# Reading a nanobody interface against a DUF4440 protein

The target is a DUF4440 domain-containing protein from Sphingomonadaceae, possibly a single domain of it, and the binder is a nanobody. Every structure and binding outcome here is inferred by computation, not observed in an experiment.

Target sequence: MWEQEQAYWQAKVGQDNAVYQQLWHPAFVGWPCGFKEPVSIRPPLMVPDAVKRSYVMDTKAATEAPNLVTVFYHVRETDVLPDGKVEIIDNDITHTWVPTPAGWKIISGMCKQHDQAAH

Starting nanobody: QVQLVESGGGLVQAGGSLRLSCAASGFTFSMFDMGWYRQAPGKEREFVAAINSRSGRTYYADSVKGRFTISRDNAKNTVYLQMNSLKPEDTAVYYCAVVDSPNVTDVGGIDYWGQGTQVTVSS

Computed backbone of the complex, before any changes:
């Protein structure tokens, strides 16, 4: 299922909101980074002020059951801003994907922020 | 629960000023770009202004550039719209939103809206 997770991240760093919007199941409930409680609508695709965005996933694990796959991973996002500053964001992510007639969709997930702002 | 609560609307004479506020809760305000949008009667909701969470860079619709100023106060979880030199065509309901598109004028993808505050500019 890592091809689906890669497509999710390619939409995010490519800032393709049309593709991003189509990845979410209408019954989604999750707890994305930056929210103080679970939400039942998809998390926003952050408006990029970055001139370049990239990502690396590692520490991957997945489990599969009939009609669902759950992935777990660490992701490092690297953003280059217009003034030349580089921002690095580290999160631990889980997404649960289910099949639909329109393809695989994210039905749940959670983000754990790495609280390492003082590098 | 994510909440966006606009305030500061009202009736004002042409040439006057208003300051709108949007109090945000339920999310880490400093992580998200914020924007103002407006809808006049019988029209589609349109972009007014946006402010980036990281750089603080601001974006304006051409129709308001030089007259409106967006700002944010992360300590108060609040985004502001200072509206100067108001015109009757600025009459609309003004909405605060979490911006979620690379093109800030694309309202179709935005899911997090306030209830809106009415601004009426009389001639």
């Amino acid at each position: 299922m890592w091809e689906q997770e890669q497509a999710y991240w390619q939409a995010k760093v490519g800032q393709d909101n049309a593709v991003y919007q189509q990845l979410w199941h209408p019954a989604f409930v999750g707890w994305p980074c930056g929210f103080k409680e679970p939400v039942s609508i998809r998390p926003p695709l952050m408006v990029p002020d970055a001139v370049k965005r990239s990502y690396v996933m590692d520490t991957k694990a997945a489990t599969e059951a009939p009609n669902l796959v759950t992935v777990f991973y660490h992701v490092r996002e690297t953003d280059v801003l217009p003034d030349g500053k580089v921002e690095i964001i580290d999160n631990d992510i889980t997404h649960t994907w289910v099949p639909t007639p329109a393809g695989w969709k994210i039905i749940s997930g959670m983000c754990k922020q790495h609280d390492q702002a003082a590098h | 629960q994510v909440q966006l609560v606009e305030s500061g609307g009202g009736l004002v004479q042409a040439g006057g000023s208003l300051r709108l506020s949007c109090a945000a809760s339920g999310f880490t305000f400093s992580m998200f770009d914020m924007g103002w949008y407006r809808q006049a009667p019988g029209k589609e909701r349109e972009f007014v202004a946006a402010i980036n969470s990281r750089s603080g860079r601001t974006y304006y619709a051409d129709s308001v550039k030089g007259r409106f100023t967006i700002s944010r106060d992360n300590a108060k979880n609040t985004v502001y719209l200072q509206m100067n030199s108001l015109k009757p065509e600025d009459t609309a309901v003004y909405y605060c939103a979490v911006v979620d598109s690379p093109n800030v004028t694309d309202v179709g993808g935005i899911d997090y809206w306030g209830q809106g505050t009415q601004v009426t500019v009389s001639s």

Numbering runs sequentially along each chain and follows no antibody scheme.

The starting design sits mainly on target loops. CDR1 lies along the target's Cys33 to Lys36, with binder Phe32 also reaching target Pro44 and Met46. CDR2 faces the target's acidic Asp49, Asp79 and Glu87. In CDR3, Asp100 and Asp111 form salt bridges with target Arg42, while Tyr112 rests against target Phe35, Ile41 and Pro44.

Each round makes one or more replacements in the parent sequence, the best design so far, and ranks the variant against it by predicted binding.

## Round 1: Pro102Leu

Pro102Leu ranks worse than the parent sequence. The CDR3 proline lies against target Gln15, whereas the leucine variant cannot be placed reliably. Extra bulk or an altered loop shape could be responsible, but there are no contacts to decide between them.

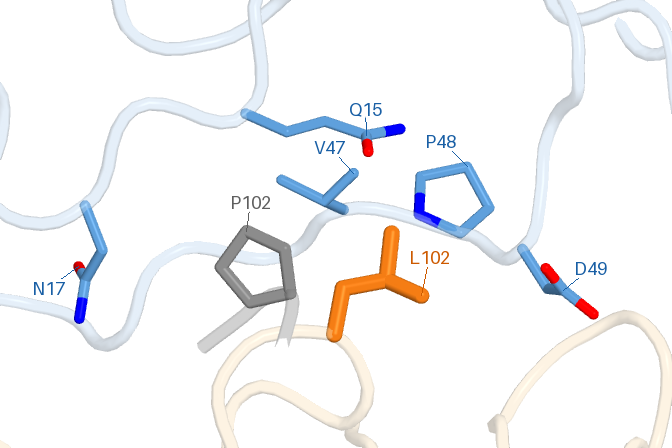
Pro102Leu near target Gln15, Asn17 and Val47, with the old side chain gray, the new one orange and target residues blue. The close-ups each come from a single predicted structure, whose polar contacts are dashed; the text goes by what most predictions agree on, which may be fewer bonds.

## Round 2: Ser101Met

With Ser101Met, the design ranks worse. The CDR3 serine only grazes target Asn17, Leu45 and Val47, and the variant has no dependable binding geometry. There may be too little room for a long side chain.

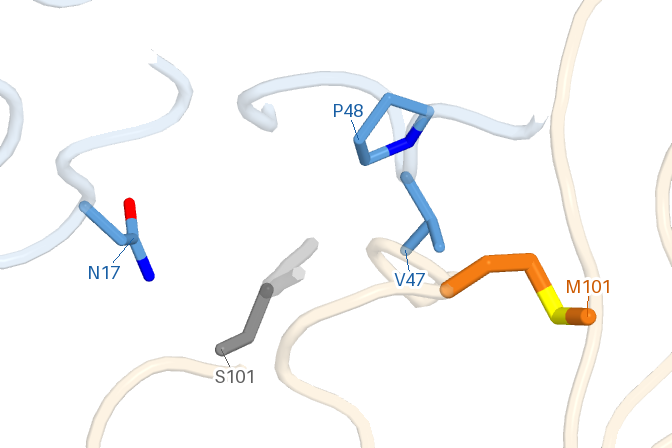
Ser101Met, laid onto the earlier pose, beside target Asn17, Val47 and Pro48.

## Round 3: Asp33Thr

Asp33Thr ranks about level, so the parent sequence stays. At this CDR1 position, both residues touch target Val47 and hydrogen-bond to its backbone. A neutral hydroxyl can apparently do the carboxylate's job.

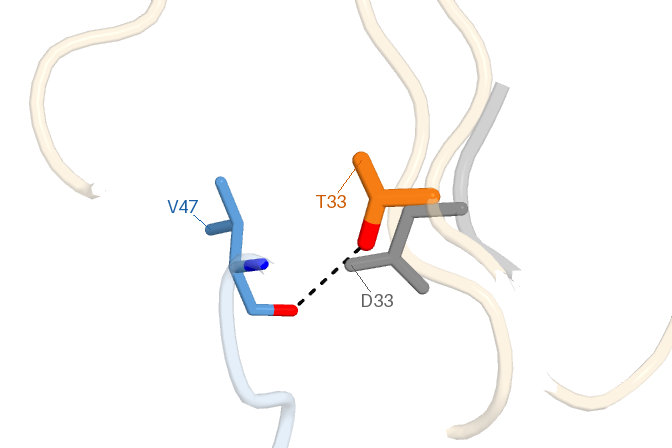
Asp33Thr beside target Val47.

## Round 4: Phe27Leu

Phe27Leu ranks far better and becomes the parent sequence. In CDR1, the phenylalanine leans on target Phe35, while leucine merely brushes Gly34, Phe35 and Lys36.

The gains lie elsewhere. Binder Thr28 hydrogen-bonds to target Lys36, binder Tyr59 meets target Val47, and binder Ser101 forms a backbone hydrogen bond with target Leu45. Some interactions go, including binder Asp111's salt bridge to target Arg42. The smaller side chain may let the loops settle more favorably.

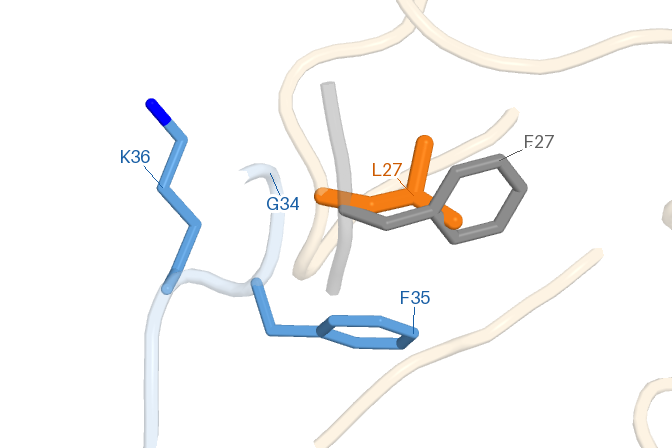
Phe27Leu beside target Gly34, Phe35 and Lys36.

## Round 5: Arg57His + Pro102Met + Val104Leu

The combination Arg57His + Pro102Met + Val104Leu ranks worse. In CDR2, His57 hydrogen-bonds to target Asp49, which the arginine now scarcely reaches. In CDR3, however, Met102 trades proline's contacts with target Gln15, Asn17, Leu45 and Pro48 for Val47, and Leu104 loses valine's hold on that same Val47. The gains of round 4 also vanish, though no single replacement can be blamed.

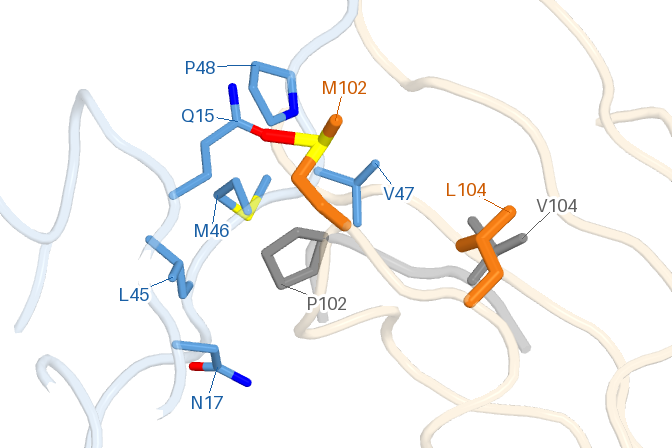
Pro102Met + Val104Leu near target Gln15, Asn17, Leu45, Val47 and Pro48.

## Round 6: Asn52Arg + Tyr59Ser + Asp100Asn

Asn52Arg + Tyr59Ser + Asp100Asn ranks better, and all three are carried forward. In CDR2, Arg52 gives up asparagine's contact with target Asp49, and Ser59 loses tyrosine's contact with target Val47. In CDR3, neutral Asn100 drops the salt bridge to target Arg42 and a hydrogen bond to Leu45, but its backbone bonds to target Asn17.

Binder Gly109 also gains a backbone hydrogen bond to target Gln21. These mixed changes do not clearly explain the improvement.

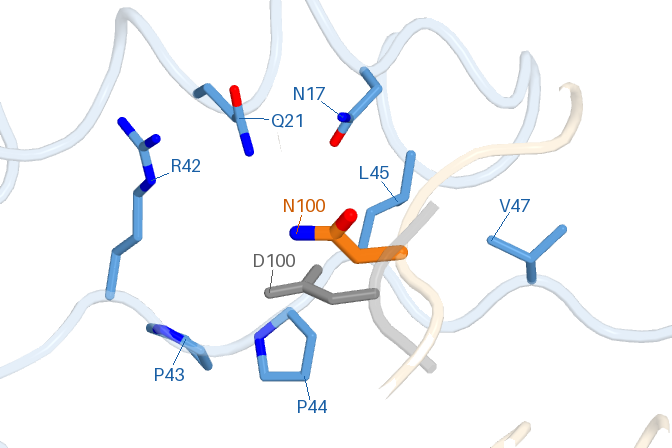
Asp100Asn near target Asn17, Arg42, Pro44 and Leu45.

## Round 7: Leu27Phe + Arg52Thr + Pro102Ala

A worse ranking follows Leu27Phe + Arg52Thr + Pro102Ala. Binder residue 27 touches target Phe35 either way, and Thr52 gains a hydrogen bond to target Asp49. Ala102 keeps target Gln15 but loses Val47, and binder Asn100 lets go of target Asn17. Given round 4, restoring phenylalanine is a plausible cause, though it is not isolated here.

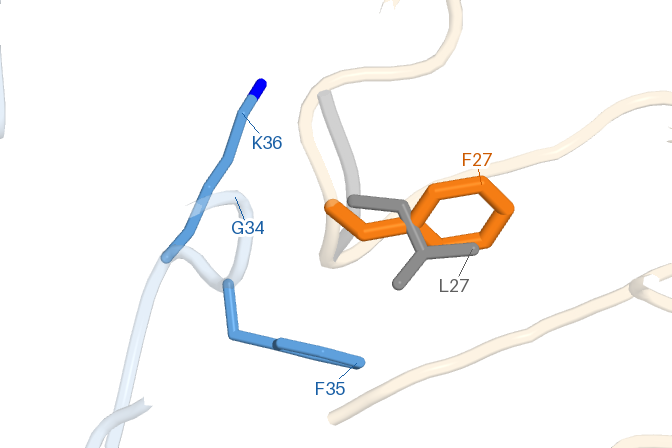
Leu27Phe beside target Gly34, Phe35 and Lys36.

## Round 8: Leu27Pro + Arg57Pro + Asp111Glu

Leu27Pro + Arg57Pro + Asp111Glu ranks far worse. In the parent sequence, Leu27 touches target Phe35, while Arg57 and Asp111 form salt bridges with target Asp49 and Arg42, respectively. No trustworthy complex emerges for the variant. Proline restricts the backbone and lacks an amide hydrogen, so it may distort CDR1 or CDR2, but the longer glutamate could also contribute.

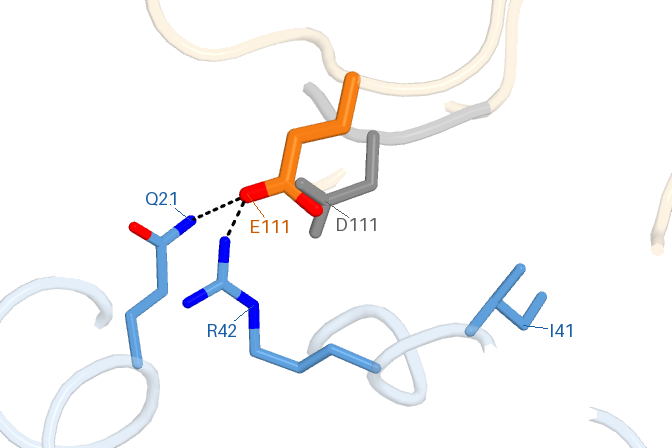
Asp111Glu near target Gln21, Ile41 and Arg42.

## Round 9: Arg57Thr + Pro102Gly + Asp106Asn

Together, Arg57Thr + Pro102Gly + Asp106Asn rank better and form the new parent sequence. Thr57 hydrogen-bonds to target Asp49 in place of arginine's salt bridge, and binder Arg52 takes over that charge pairing, despite coming close to target Arg53. In CDR3, Gly102 loses target Val47 and only skims Gln15, while Asn106 lightly touches target Asn17, where aspartate had no lasting contact.

One arginine supported by hydroxyls may suit target Asp49, and glycine may relax CDR3, but the credit cannot be divided.

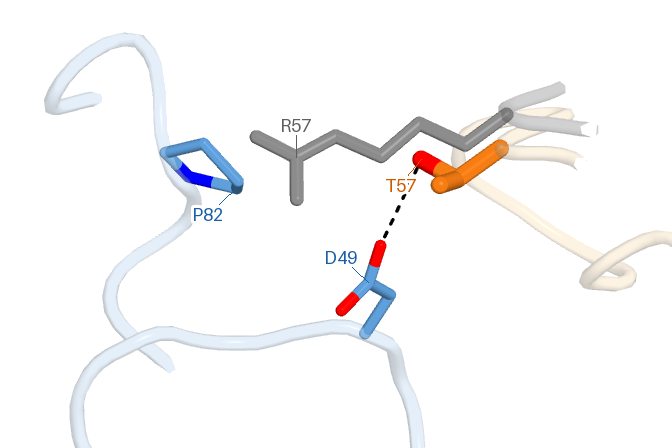
Arg57Thr beside target Asp49 and Pro82.

## Round 10: Val98Ile + Gly102Arg + Tyr112Pro

The variant carrying Val98Ile + Gly102Arg + Tyr112Pro ranks far worse. Ile98 keeps valine's contact with target Pro44, and Arg102 adds a hydrogen bond to target Gln15. Pro112, however, loses tyrosine's packing against target Phe35, Ile41 and Pro44 and its hydrogen bonds to the Ile41 and Arg42 backbone. That is the likeliest cause, although binder Arg52 also loses its salt bridge to target Asp49.

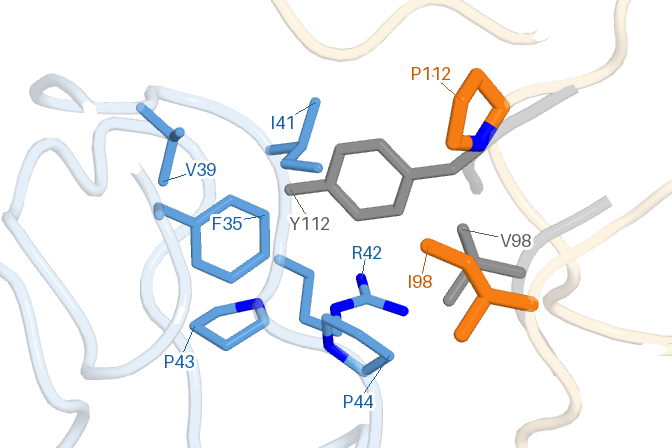
Tyr112Pro + Val98Ile near target Phe35, Ile41, Arg42 and Pro44.

## Round 11: Ser101Asn + Asp111Glu + Tyr112Gln

Ser101Asn + Asp111Glu + Tyr112Gln ranks far worse, and its placement is uncertain. In the parent sequence, Ser101 hydrogen-bonds to the backbone of target Leu45 and Val47, Asp111 pairs with target Arg42, and Tyr112 covers the neighboring hydrophobic patch. The new side chains are all polar, but their different shapes probably fail to reproduce this fit.

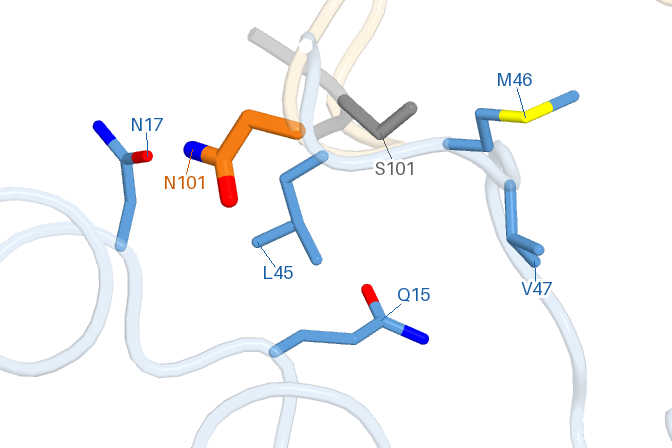
Ser101Asn near target Gln15, Asn17, Leu45 and Val47.

## Round 12: Arg54Asn + Val99Leu + Asn103Thr

With Arg54Asn + Val99Leu + Asn103Thr, the design ranks far worse. Neutral Asn54 in CDR2 cannot keep arginine's salt bridge to target Glu87. In CDR3, Leu99 loses valine's faint contact with target Pro44 and Leu45, and Thr103 loses both the hydrogen bond to target Gln15's backbone and the contact with Asn17. The nanobody changes position, perhaps because two loops lose polar anchors at once.

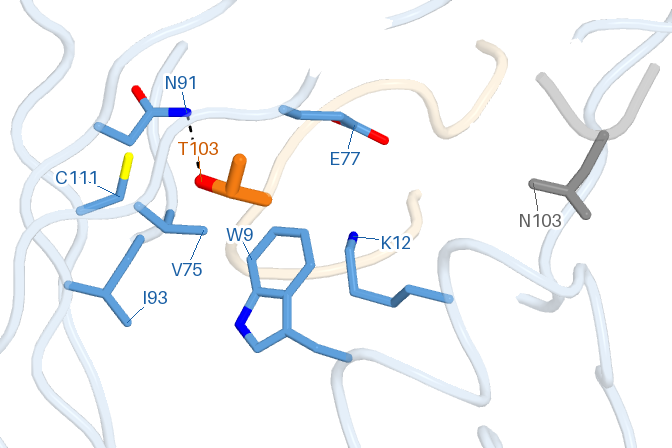
Asn103Thr, with the old binder laid onto the new pose, near target Trp9, Lys12, Val75 and Glu77.

## Round 13: Phe32Ile

On its own, Phe32Ile ranks far worse. The CDR1 ring spans target Gly34, Phe35, Pro44 and Met46, whereas isoleucine reaches only Gly34 and Phe35. The nanobody reorients, and binder Ser55 and Thr57 lose their hydrogen bonds to target Asp49. Hydrophobicity alone seems insufficient: the ring's reach probably holds the binder in register.

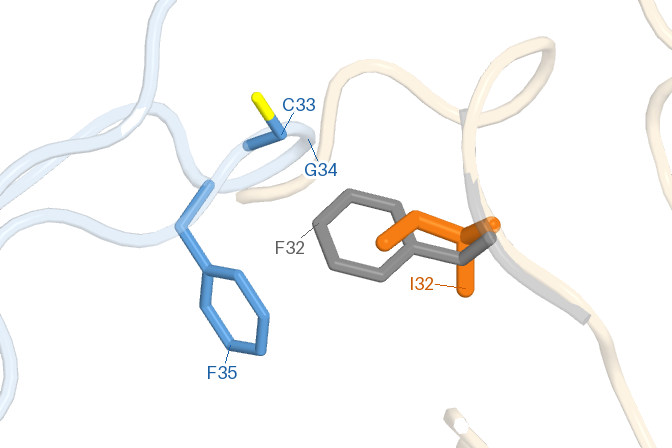
Phe32Ile, with the old binder laid onto the new pose, beside target Cys33, Gly34 and Phe35.

## Round 14: Val98Gly + Val99Ile + Asp111Trp

Val98Gly + Val99Ile + Asp111Trp ranks far worse than the parent sequence. Gly98 loses target Pro44, and Ile99 makes no persistent contact. Trp111 lies against target Phe35, Ile41 and Pro44 but sacrifices aspartate's salt bridge to target Arg42. Binder Phe32 also loses target Pro44, so the added aromatic surface may displace existing packing more than it extends it.

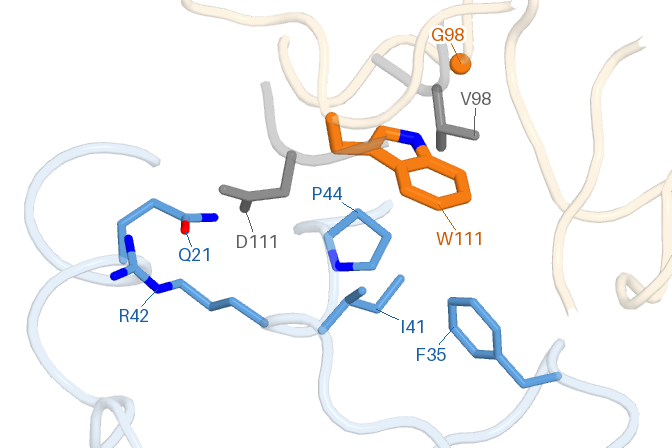
Asp111Trp + Val98Gly near target Phe35, Ile41, Arg42 and Pro44.

## Round 15: Arg52Thr + Ser101Thr + Ile110Leu

A far worse ranking results from Arg52Thr + Ser101Thr + Ile110Leu. Thr52 hydrogen-bonds to target Asp49 but loses arginine's salt bridge and its bonds to target Gln15 and Val47. Thr101 loses serine's hydrogen bonds to the target backbone, and Leu110 adds only a glancing contact with target Gln21. As with methionine and asparagine, threonine may be too bulky at 101, though only methionine is tested alone.

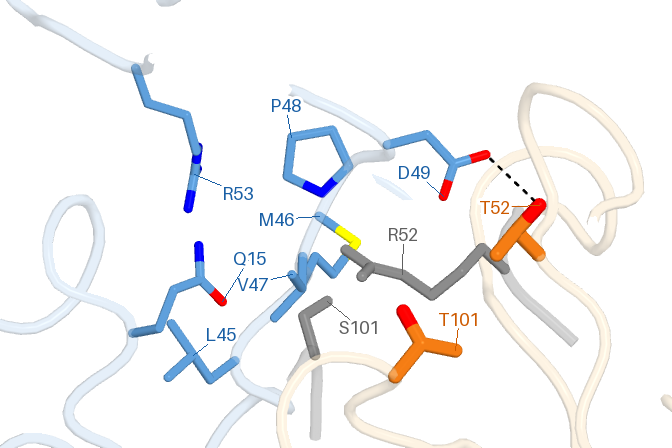
Arg52Thr + Ser101Thr near target Gln15, Leu45, Val47, Asp49 and Arg53.

## Round 16: Tyr112Asp

The single replacement Tyr112Asp ranks far worse. Aspartate retains none of tyrosine's packing or hydrogen bonds, and the nanobody moves, breaking CDR1 contacts with target Phe35 and Pro44. A short, charged side chain is a poor match for this hydrophobic patch. The result suggests that losing tyrosine also contributes in rounds 10 and 11.

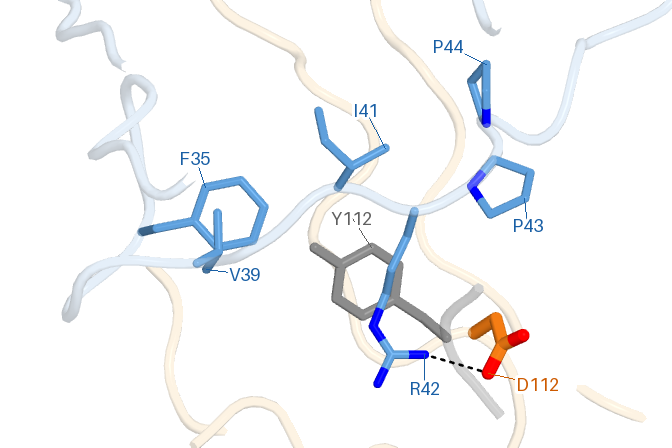
Tyr112Asp near target Phe35, Ile41, Arg42 and Pro44.

## Round 17: Gly26Ile + Leu27Thr + Thr28Gln

Gly26Ile + Leu27Thr + Thr28Gln ranks far worse and yields no credible docking. In the parent's CDR1, Gly26 and Thr28 form backbone hydrogen bonds with target Lys36 and Gly34, flanking Leu27's contact with target Phe35. Such bonds depend on loop shape, which these replacements may disturb.

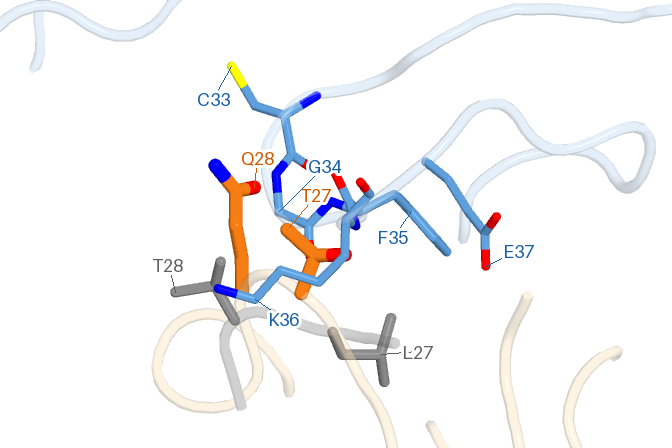
Thr28Gln + Leu27Thr, laid onto the earlier pose, beside target Gly34, Phe35 and Lys36.

## What this target wants from a binder

The best design comes from round 9 and carries Phe27Leu + Asn52Arg + Arg57Thr + Tyr59Ser + Asp100Asn + Pro102Gly + Asp106Asn. It ranks far better than the start in predicted binding, with a confidently modelled interface.

Final nanobody: QVQLVESGGGLVQAGGSLRLSCAASGLTFSMFDMGWYRQAPGKEREFVAAIRSRSGTTSYADSVKGRFTISRDNAKNTVYLQMNSLKPEDTAVYYCAVVNSGNVTNVGGIDYWGQGTQVTVSS

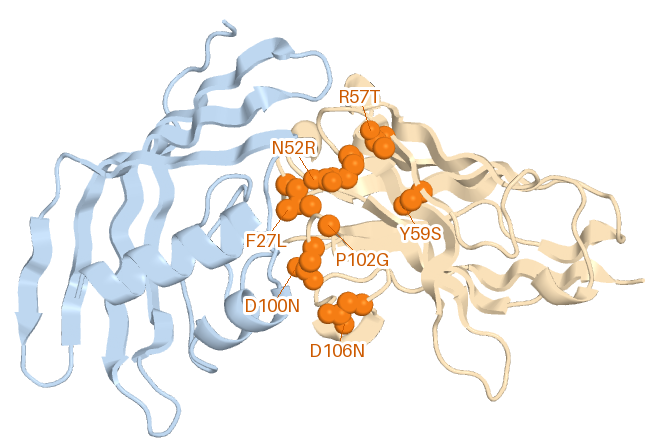
The final complex, with the target pale blue, the binder pale orange and side chains that differ from the start as orange spheres.

The predictions favor aromatic rings at binder positions 32 and 112, covering the target patch around Phe35 and Pro44. At binder position 27 they prefer leucine to phenylalanine, within a CDR1 whose backbone pairs with target Gly34 and Lys36. They also favor a small serine at binder position 101, bonded to the backbone of target Leu45 and Val47.

Evidence for the remaining positions comes mostly from combined replacements. It supports binder Arg52, Ser55 and Thr57 around target Asp49, binder Arg54 opposite target Glu87, and binder Asp111 opposite target Arg42. In CDR3, it also supports Val98 against target Pro44 and asparagines at 100 and 103 beside target Asn17.

The predictions argue against removing either aromatic anchor, enlarging binder residues 101 or 102, or remodelling the CDR1 backbone. An extra contact is seldom worth disturbing the fit of the surrounding loops.